The target was a DUF3788 family protein from a Saprospiraceae bacterium: MSEEPVISVFQDKDQMPDAQGLKIQLEDTYAYWNNIHDFVLDHYPKAVELWSFFSKKYGWGYRLKDKRRAIIYLTPYSGYFVVTMLFGPRALASVYASDIDPWIKKTLEEGKQYPEGKVLRIPVKDATWLDSIKKLIAIKLAF

The starting binder was an 81-residue minibinder: MELTEKQRLLKAAYALFAFEGFAEDEDGEPTYKKYLGITDEELEKAKEVLKENEELKEEALEFFFNPDEDSEPFEEFLKKR

Folding the sequences together gives this model.
């Protein structure tokens, strides 16, 4: 199994990703990206989408956000993408109290402590985590 | 345990990234003030510095994008810079 760098497949500062480029890179997983995207907007129509070029090293990342915070980060790779979510203290407590998959609770518990909370990263290579991600979005939207 | 000017700039640069993704906490309080102790003036200074300092930007982002779950606390990360 080869090691994959944790960086966006879109590395050109002068070329913000578009839907066609995203579909080409994500291949079959593009459907999951859209499913998650649509779920956020269906449950939080105020969300604004934003592509950001973080740096030459990390490339372009995608967020759905409001003025207060990002609801979800999506990082495109070749053939899949990574969901990143930051949880503040009350949202995190709600995750632990929920019936979400135990792997997610363990990952958050054992994960790196950021100054502002905990960060969860989930690779989306198939449908395995889709329902869990939606449940996490619903939890985060309540805070 | 005073931070150097460079370390405070690095902290403010991290706060800028965090501000884009978590500007206010669950109580509506500015996260860069509450969790990082960064003033509005320091945040604005960091914005100007980052326009021309890609290395500082990359250092700030490294803490967020580092997948190492056993990684050092943020304060220790800053002290090494």

The site combined aromatic and aliphatic side chains, such as target Phe54, Tyr58 and Leu86, with basic ones, such as Arg63, Arg68 and Arg90, and the loop from Lys112 to Gly117. The binder met it mainly through helices 1 and 4 and the loop after helix 1. No binding was measured, and every structure and outcome here is a computed prediction. Each variant was compared with the template, the best design up to that point.

The first substitution was Glu20Trp, at a helix 1 glutamate that formed a salt bridge with target Arg63. The predicted effect was neutral, and the template stayed. The indole lay against target Ser52, Phe54 and Arg63, so new packing may have just offset the lost charge pair.

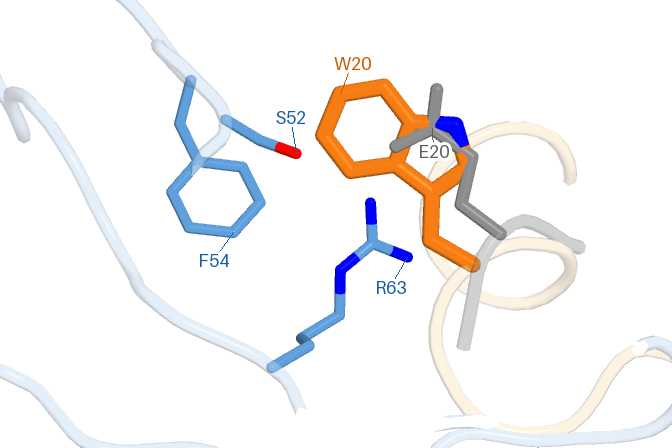
Glu20Trp beside target Ser52, Phe54 and Arg63, with the old side chain gray, the new one orange and target residues blue. In every panel, a dashed line is a polar contact in that particular model; a bond that most other predictions lack is treated as absent in the text.

Tyr14Met+Phe22Tyr+Glu58Lys replaced residues touching, respectively, target Pro115 and Glu116, Leu86 and Glu116, and Ser55 through Lys57. The predicted effect was strongly negative. The binder could not be placed with confidence, so contacts offered no explanation.

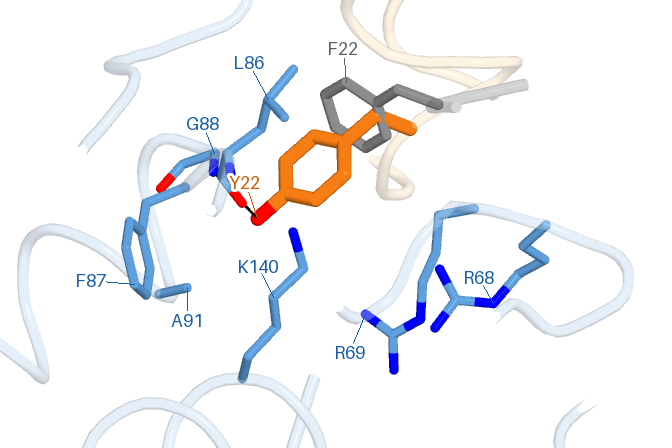
Phe22Tyr with target Arg68, Arg69, Leu86 and Phe87.

In Glu24Asp+Glu62Phe, loop residue Glu24 had lain along target Arg68, while Glu62 in helix 4 only grazed target Tyr58. The predicted effect was positive, and this became the template. Asp24 hydrogen-bonded to the backbone of target Arg90 and Ala91, Phe62 stayed peripheral, and binder Glu20 gained a salt bridge to target Lys65. The rearranged loop may have helped, though neither substitution was tested alone.

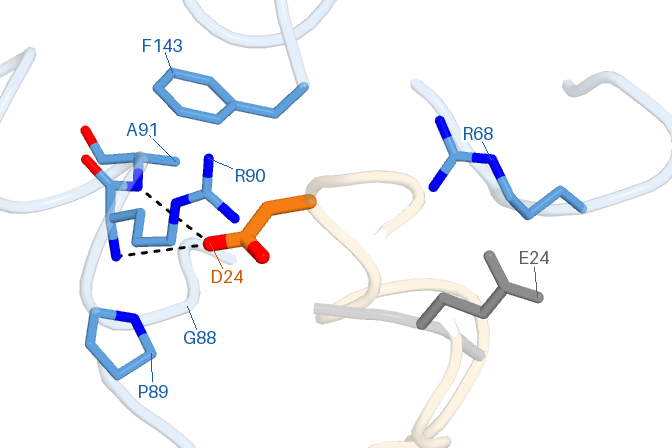
Glu24Asp, with the old binder overlaid on the new pose, near target Arg68, Arg90 and Ala91.

Glu20Trp was tried on this template, where the glutamate paired with target Arg63 and Lys65 and touched Arg69 and Ala70. The prediction was strongly negative. Tryptophan packed only against target Arg63, apparently giving up more than before for less in return.

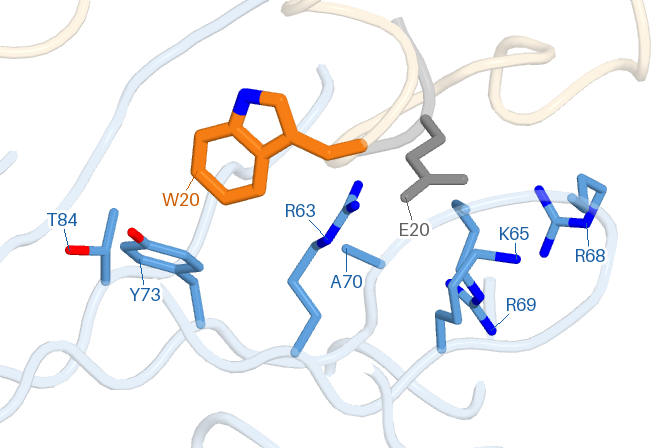
Glu20Trp among target Arg63, Lys65, Arg69 and Ala70.

Phe63Trp+Asp70Asn changed a helix 4 ring resting on target Lys112 and Tyr114, and a loop residue without a lasting contact. A negative effect was predicted. Trp63 kept those neighbors and added target Pro115, while Asn70 remained unengaged. Binder Glu20 lost its pairing with target Lys65, but the cause of the decline was unclear.

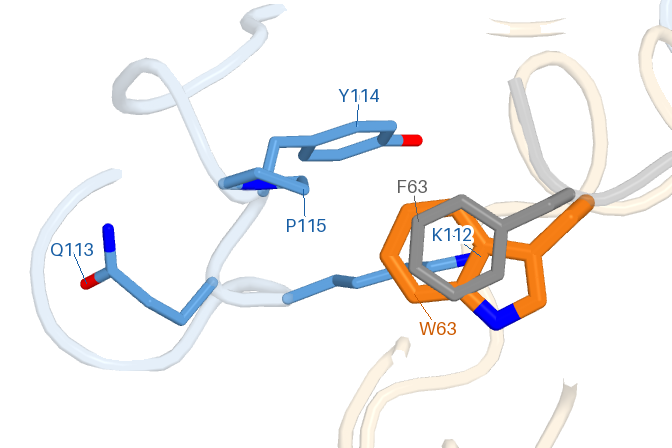
Phe63Trp beside target Lys112, Tyr114 and Pro115.

Asp24Lys reversed the charge of the residue bonded to the backbone of target Arg90 and Ala91. The predicted effect was negative. Lys24 moved to target Arg68, and binder Glu20 again lost target Lys65, suggesting that this template depended on the aspartate's loop arrangement.

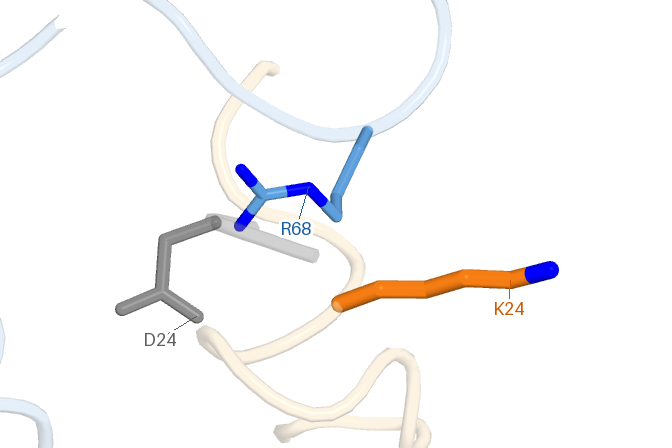
Asp24Lys near target Arg68, with the old binder overlaid on the new pose.

Ala23Gly+Asp24Lys+Phe62Glu combined that reversal with changes at Ala23, which touched target Arg69, and Phe62, which skimmed target Tyr58. The effect was predicted to be positive, and the variant became the template. Gly23 and Lys24 made little contact, while the restored Glu62 formed a salt bridge with target Lys57 and a hydrogen bond to Tyr58. Those bonds, or glycine's flexibility, may explain why lysine was now accommodated.

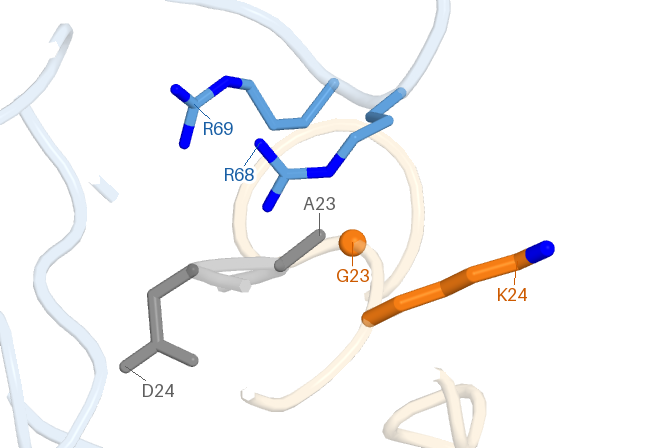
Asp24Lys and Ala23Gly near target Arg68 and Arg69, with the old binder overlaid on the new pose.

Phe22Ala+Leu36Glu+Phe74Leu altered hydrophobic side chains: Phe22 lay on target Leu86, Phe87, Glu116 and Gly117, and the others on target Pro115. The prediction was negative. Ala22 only brushed the surface, positions 36 and 74 disengaged, and binder Tyr14 left target Pro115 and Glu116. The hydrophobic cover over that loop had probably been thinned too far.

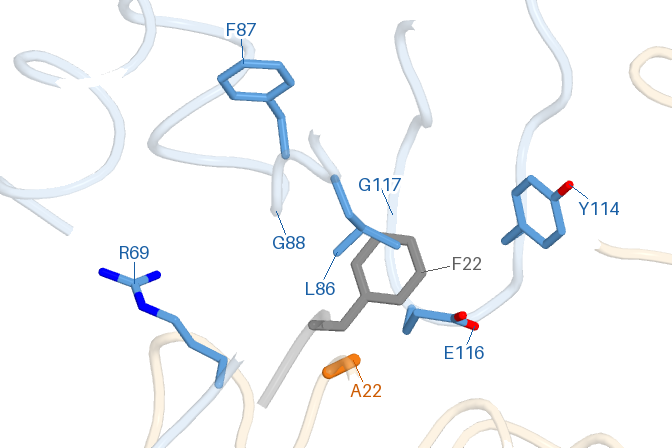
Phe22Ala with target Leu86, Phe87, Glu116 and Gly117.

Glu20Leu+Phe22Leu+Phe65Met replaced the partner of target Arg63, the ring on target Leu86, and a helix 4 ring against target Phe54 and Tyr58. A large negative effect was predicted. Met65 kept its aromatic neighbors, but Leu22 lost contact as binder Leu20 and Phe19 moved onto target Leu86. Helix 1 seemed to have shifted out of its seat.

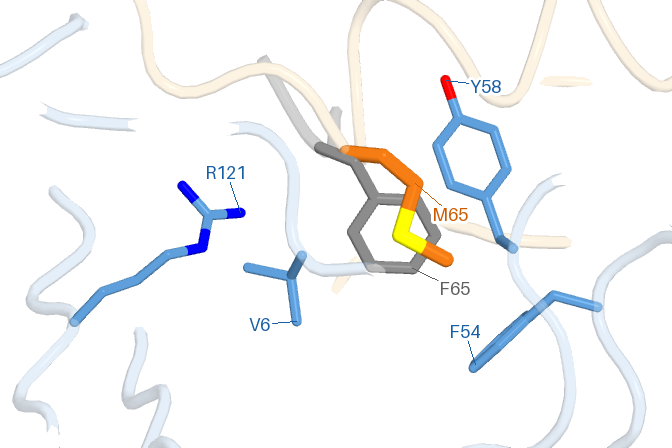
Phe65Met with target Val6, Phe54 and Tyr58.

Phe22Lys changed only the ring lying on target Leu86, Phe87, Glu116 and Gly117. Its predicted effect was negative. Lysine found no stable partner, even with target Glu116 available, suggesting that this spot called for a hydrophobic ring more than a complementary charge.

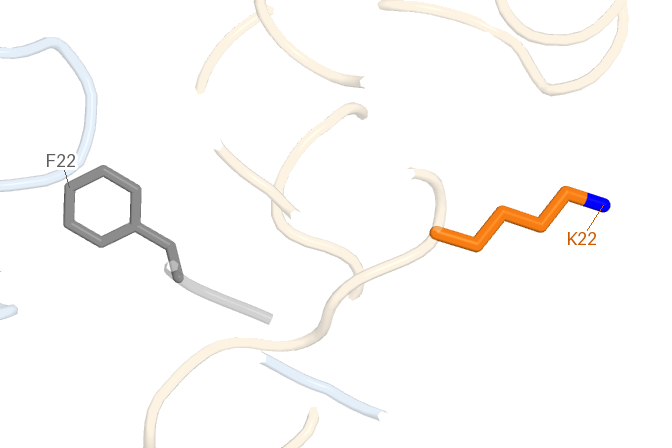
Phe22Lys, with the old binder overlaid on the new pose and no target residue near enough to draw.

In Tyr14Ser+Leu61Tyr, Tyr14 had packed against target Pro115 and Glu116 and hydrogen-bonded to the latter, while Leu61 touched target Phe54 and Tyr58. The prediction was sharply negative. Ser14 made no steady contact, and Tyr61 kept leucine's partners while binder Phe65 lost them. Both lost reach at 14 and crowding at 61 were plausible causes.

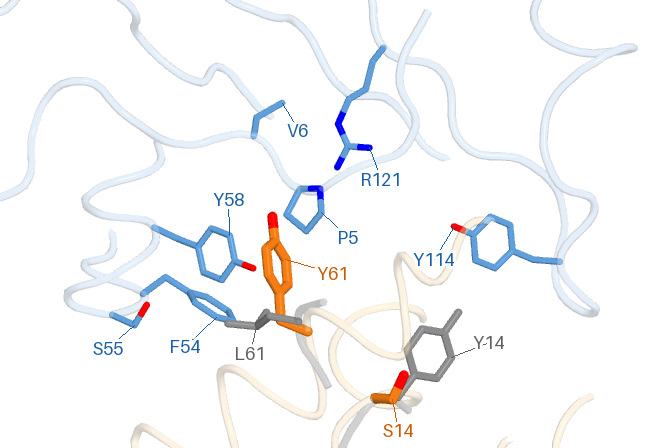
Leu61Tyr and Tyr14Ser with target Phe54, Tyr58 and Tyr114.

Glu58Met replaced a helix 4 carboxylate that hydrogen-bonded to target Ser55 and the backbone of Lys57. The predicted effect was strongly negative. Methionine still touched both residues but made neither bond. Carboxylates accept hydrogen bonds well from hydroxyls and backbone amides, and packing apparently could not substitute.

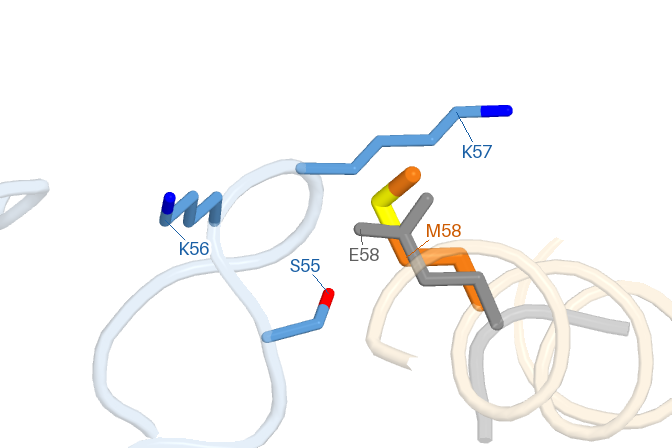
Glu58Met beside target Ser55, Lys56 and Lys57.

Gly21Glu+Gly23Ile+Tyr35Arg involved Gly21, whose backbone bonded to target Tyr73 and Lys140, the lightly engaged Gly23, and Tyr35 in helix 2, which lay on target Pro89, Pro115 and Glu116. The predicted effect was large and negative. Ile23 reached target Arg68 and Arg69, and Arg35 held Glu116, but Glu21 disengaged and binder Phe22 left target Leu86. Side chains in place of the glycines may have prevented a close approach.

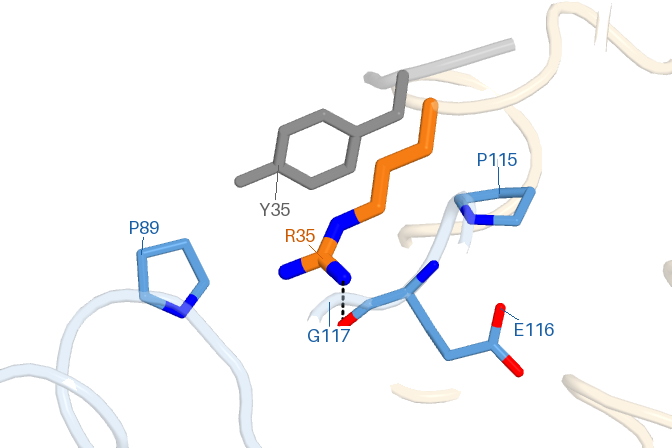
Tyr35Arg with target Pro89, Pro115 and Glu116.

Glu20Trp was then made where the glutamate paired with target Arg63 and shared a backbone hydrogen bond with Ala70. The predicted effect was positive, and this variant became the template. The indole covered target Ser52, Phe54 and Arg63, while binder Gly21 and Lys24 gained backbone bonds to target Ala70 and Arg68. The first variant had the same indole contacts without benefit, so the altered neighboring loop probably mattered.

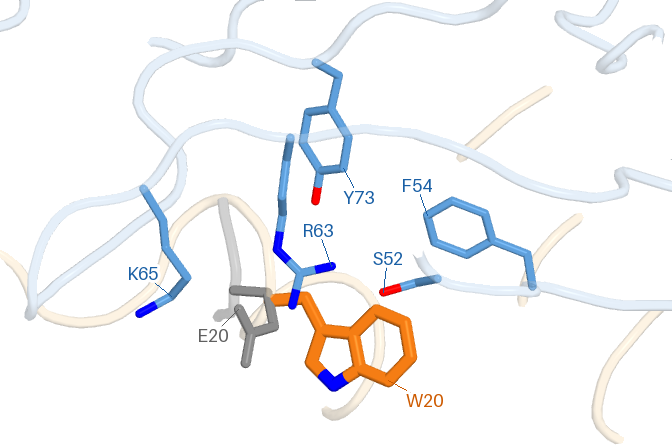
Glu20Trp with target Ser52, Phe54, Arg63 and Tyr73.

Lys57Gln changed a helix 4 residue resting on target Ser55. The prediction was essentially unchanged, and the template was retained. Glutamine kept that contact and hydrogen-bonded to the backbone of target Phe54, suggesting that the charge was dispensable.

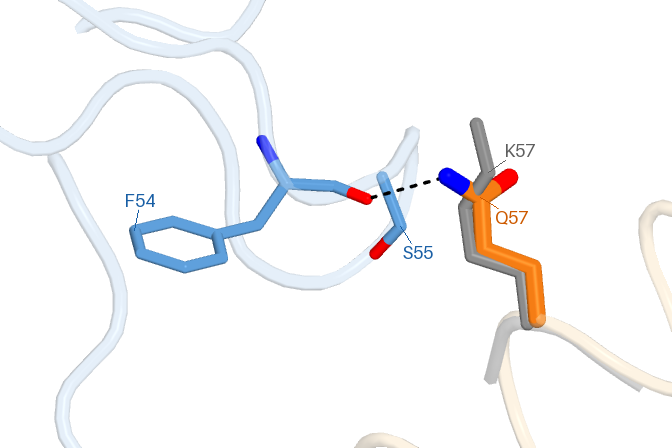
Lys57Gln beside target Phe54 and Ser55.

Tyr14Trp+Leu36Phe+Glu58Arg enlarged two residues on target Pro115 and reversed the charge bonded to target Ser55 through Lys57. A strongly negative effect was predicted. Trp14 moved to target Tyr114, Phe36 touched Pro115 and Glu116, and Arg58 scarcely engaged. The hydrogen bonds lost at 14 and 58 were likely contributors.

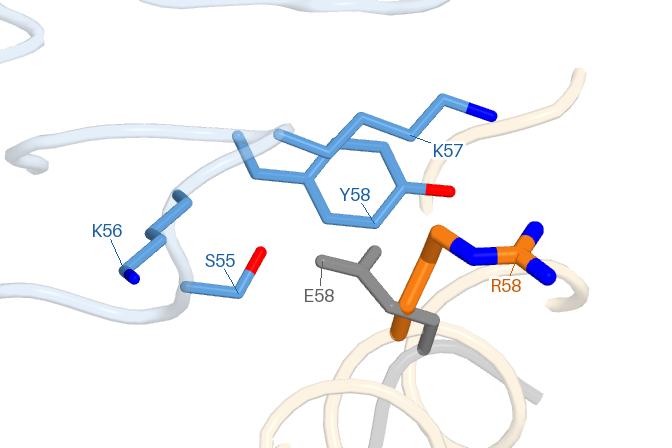
Glu58Arg with target Ser55, Lys56, Lys57 and Tyr58.

Phe22Met exchanged the ring on target Leu86, Glu116 and Gly117 for a flexible hydrophobic chain. The prediction was strongly negative. Met22 made no lasting contact, binder Phe19 moved onto target Leu86, and binder Trp20 left its patch. The ring's shape seemed necessary to position helix 1.

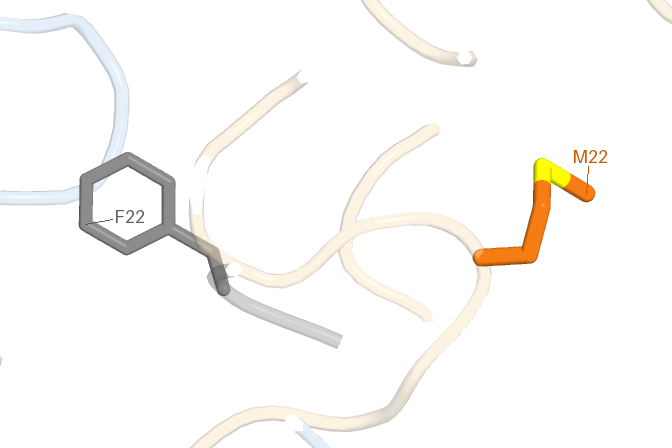
Phe22Met, with the old binder overlaid on the new pose and no target residue within drawing distance.

Tyr14Leu+Leu61Ala+Phe64Tyr changed the residues on target Pro115 and Glu116, on Phe54 and Tyr58, and on Leu86, respectively. The predicted effect was heavily negative. Tyr64 gained a hydrogen bond to target Glu116 but left Leu86, Leu14 disengaged, and Ala61 lost target Phe54. The lost packing probably outweighed the new bond.

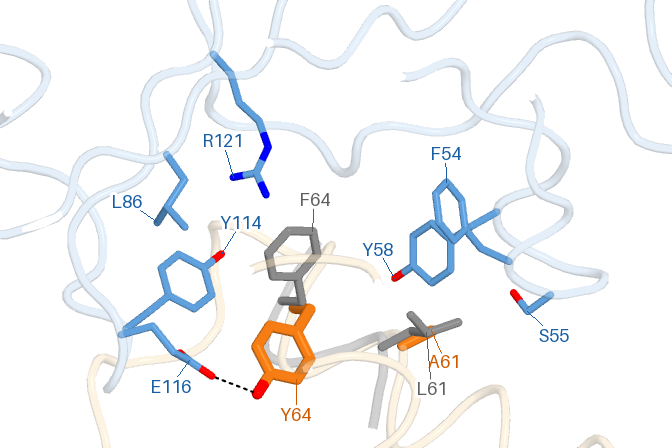
Phe64Tyr and Leu61Ala with target Phe54, Tyr58, Leu86 and Glu116.

In Lys24Val+Lys57Leu+Pro67Phe, the lysines had touched target Arg68 and Ser55, respectively, and loop residue Pro67 lay on target Glu3 and Glu4. The prediction was negative. Val24 and Leu57 preserved their contacts, whereas Phe67 only grazed target Lys112 and Tyr114. Losing proline's packing and rigidity was one possible cause.

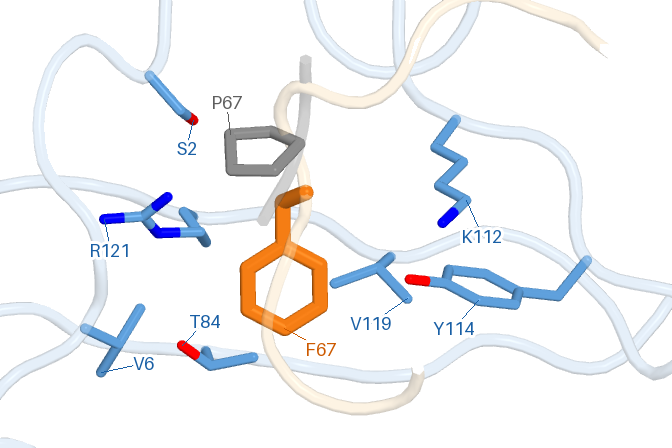
Pro67Phe with target Val6, Lys112 and Tyr114.

The best design carried Glu20Trp+Ala23Gly+Glu24Lys relative to the start. It was predicted to be far better, with a confidently modelled interface.

Its sequence was: MELTEKQRLLKAAYALFAFWGFGKDEDGEPTYKKYLGITDEELEKAKEVLKENEELKEEALEFFFNPDEDSEPFEEFLKKR

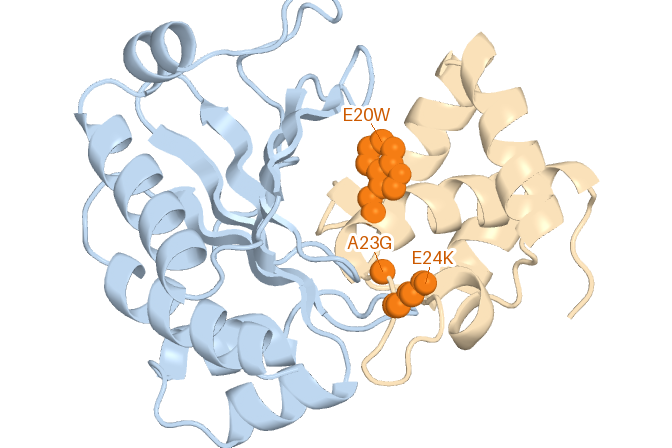
The final complex, with the target pale blue, the binder pale orange and side chains differing from the start as orange spheres.

The predictions favored a binder with Phe22 on target Leu86 and Glu116, and Glu58 hydrogen-bonded to target Ser55 and the adjoining backbone. Single substitutions supported both, and methionine replaced neither. Trp20 on target Ser52, Phe54 and Arg63 was favored only alongside Gly23 and Lys24.

Evidence from combined substitutions also favored keeping Tyr14, Tyr35, Leu36 and Phe74 around target Pro115 and Glu116, Leu61 and Phe65 against target Phe54 and Tyr58, and Gly21 for backbone bonding to target Ala70 and Tyr73. Position 57 tolerated glutamine. The changes to avoid were removing the ring at 22 or the carboxylate at 58 and, less certainly, replacing Tyr14, resizing Leu61 or adding a side chain at 21.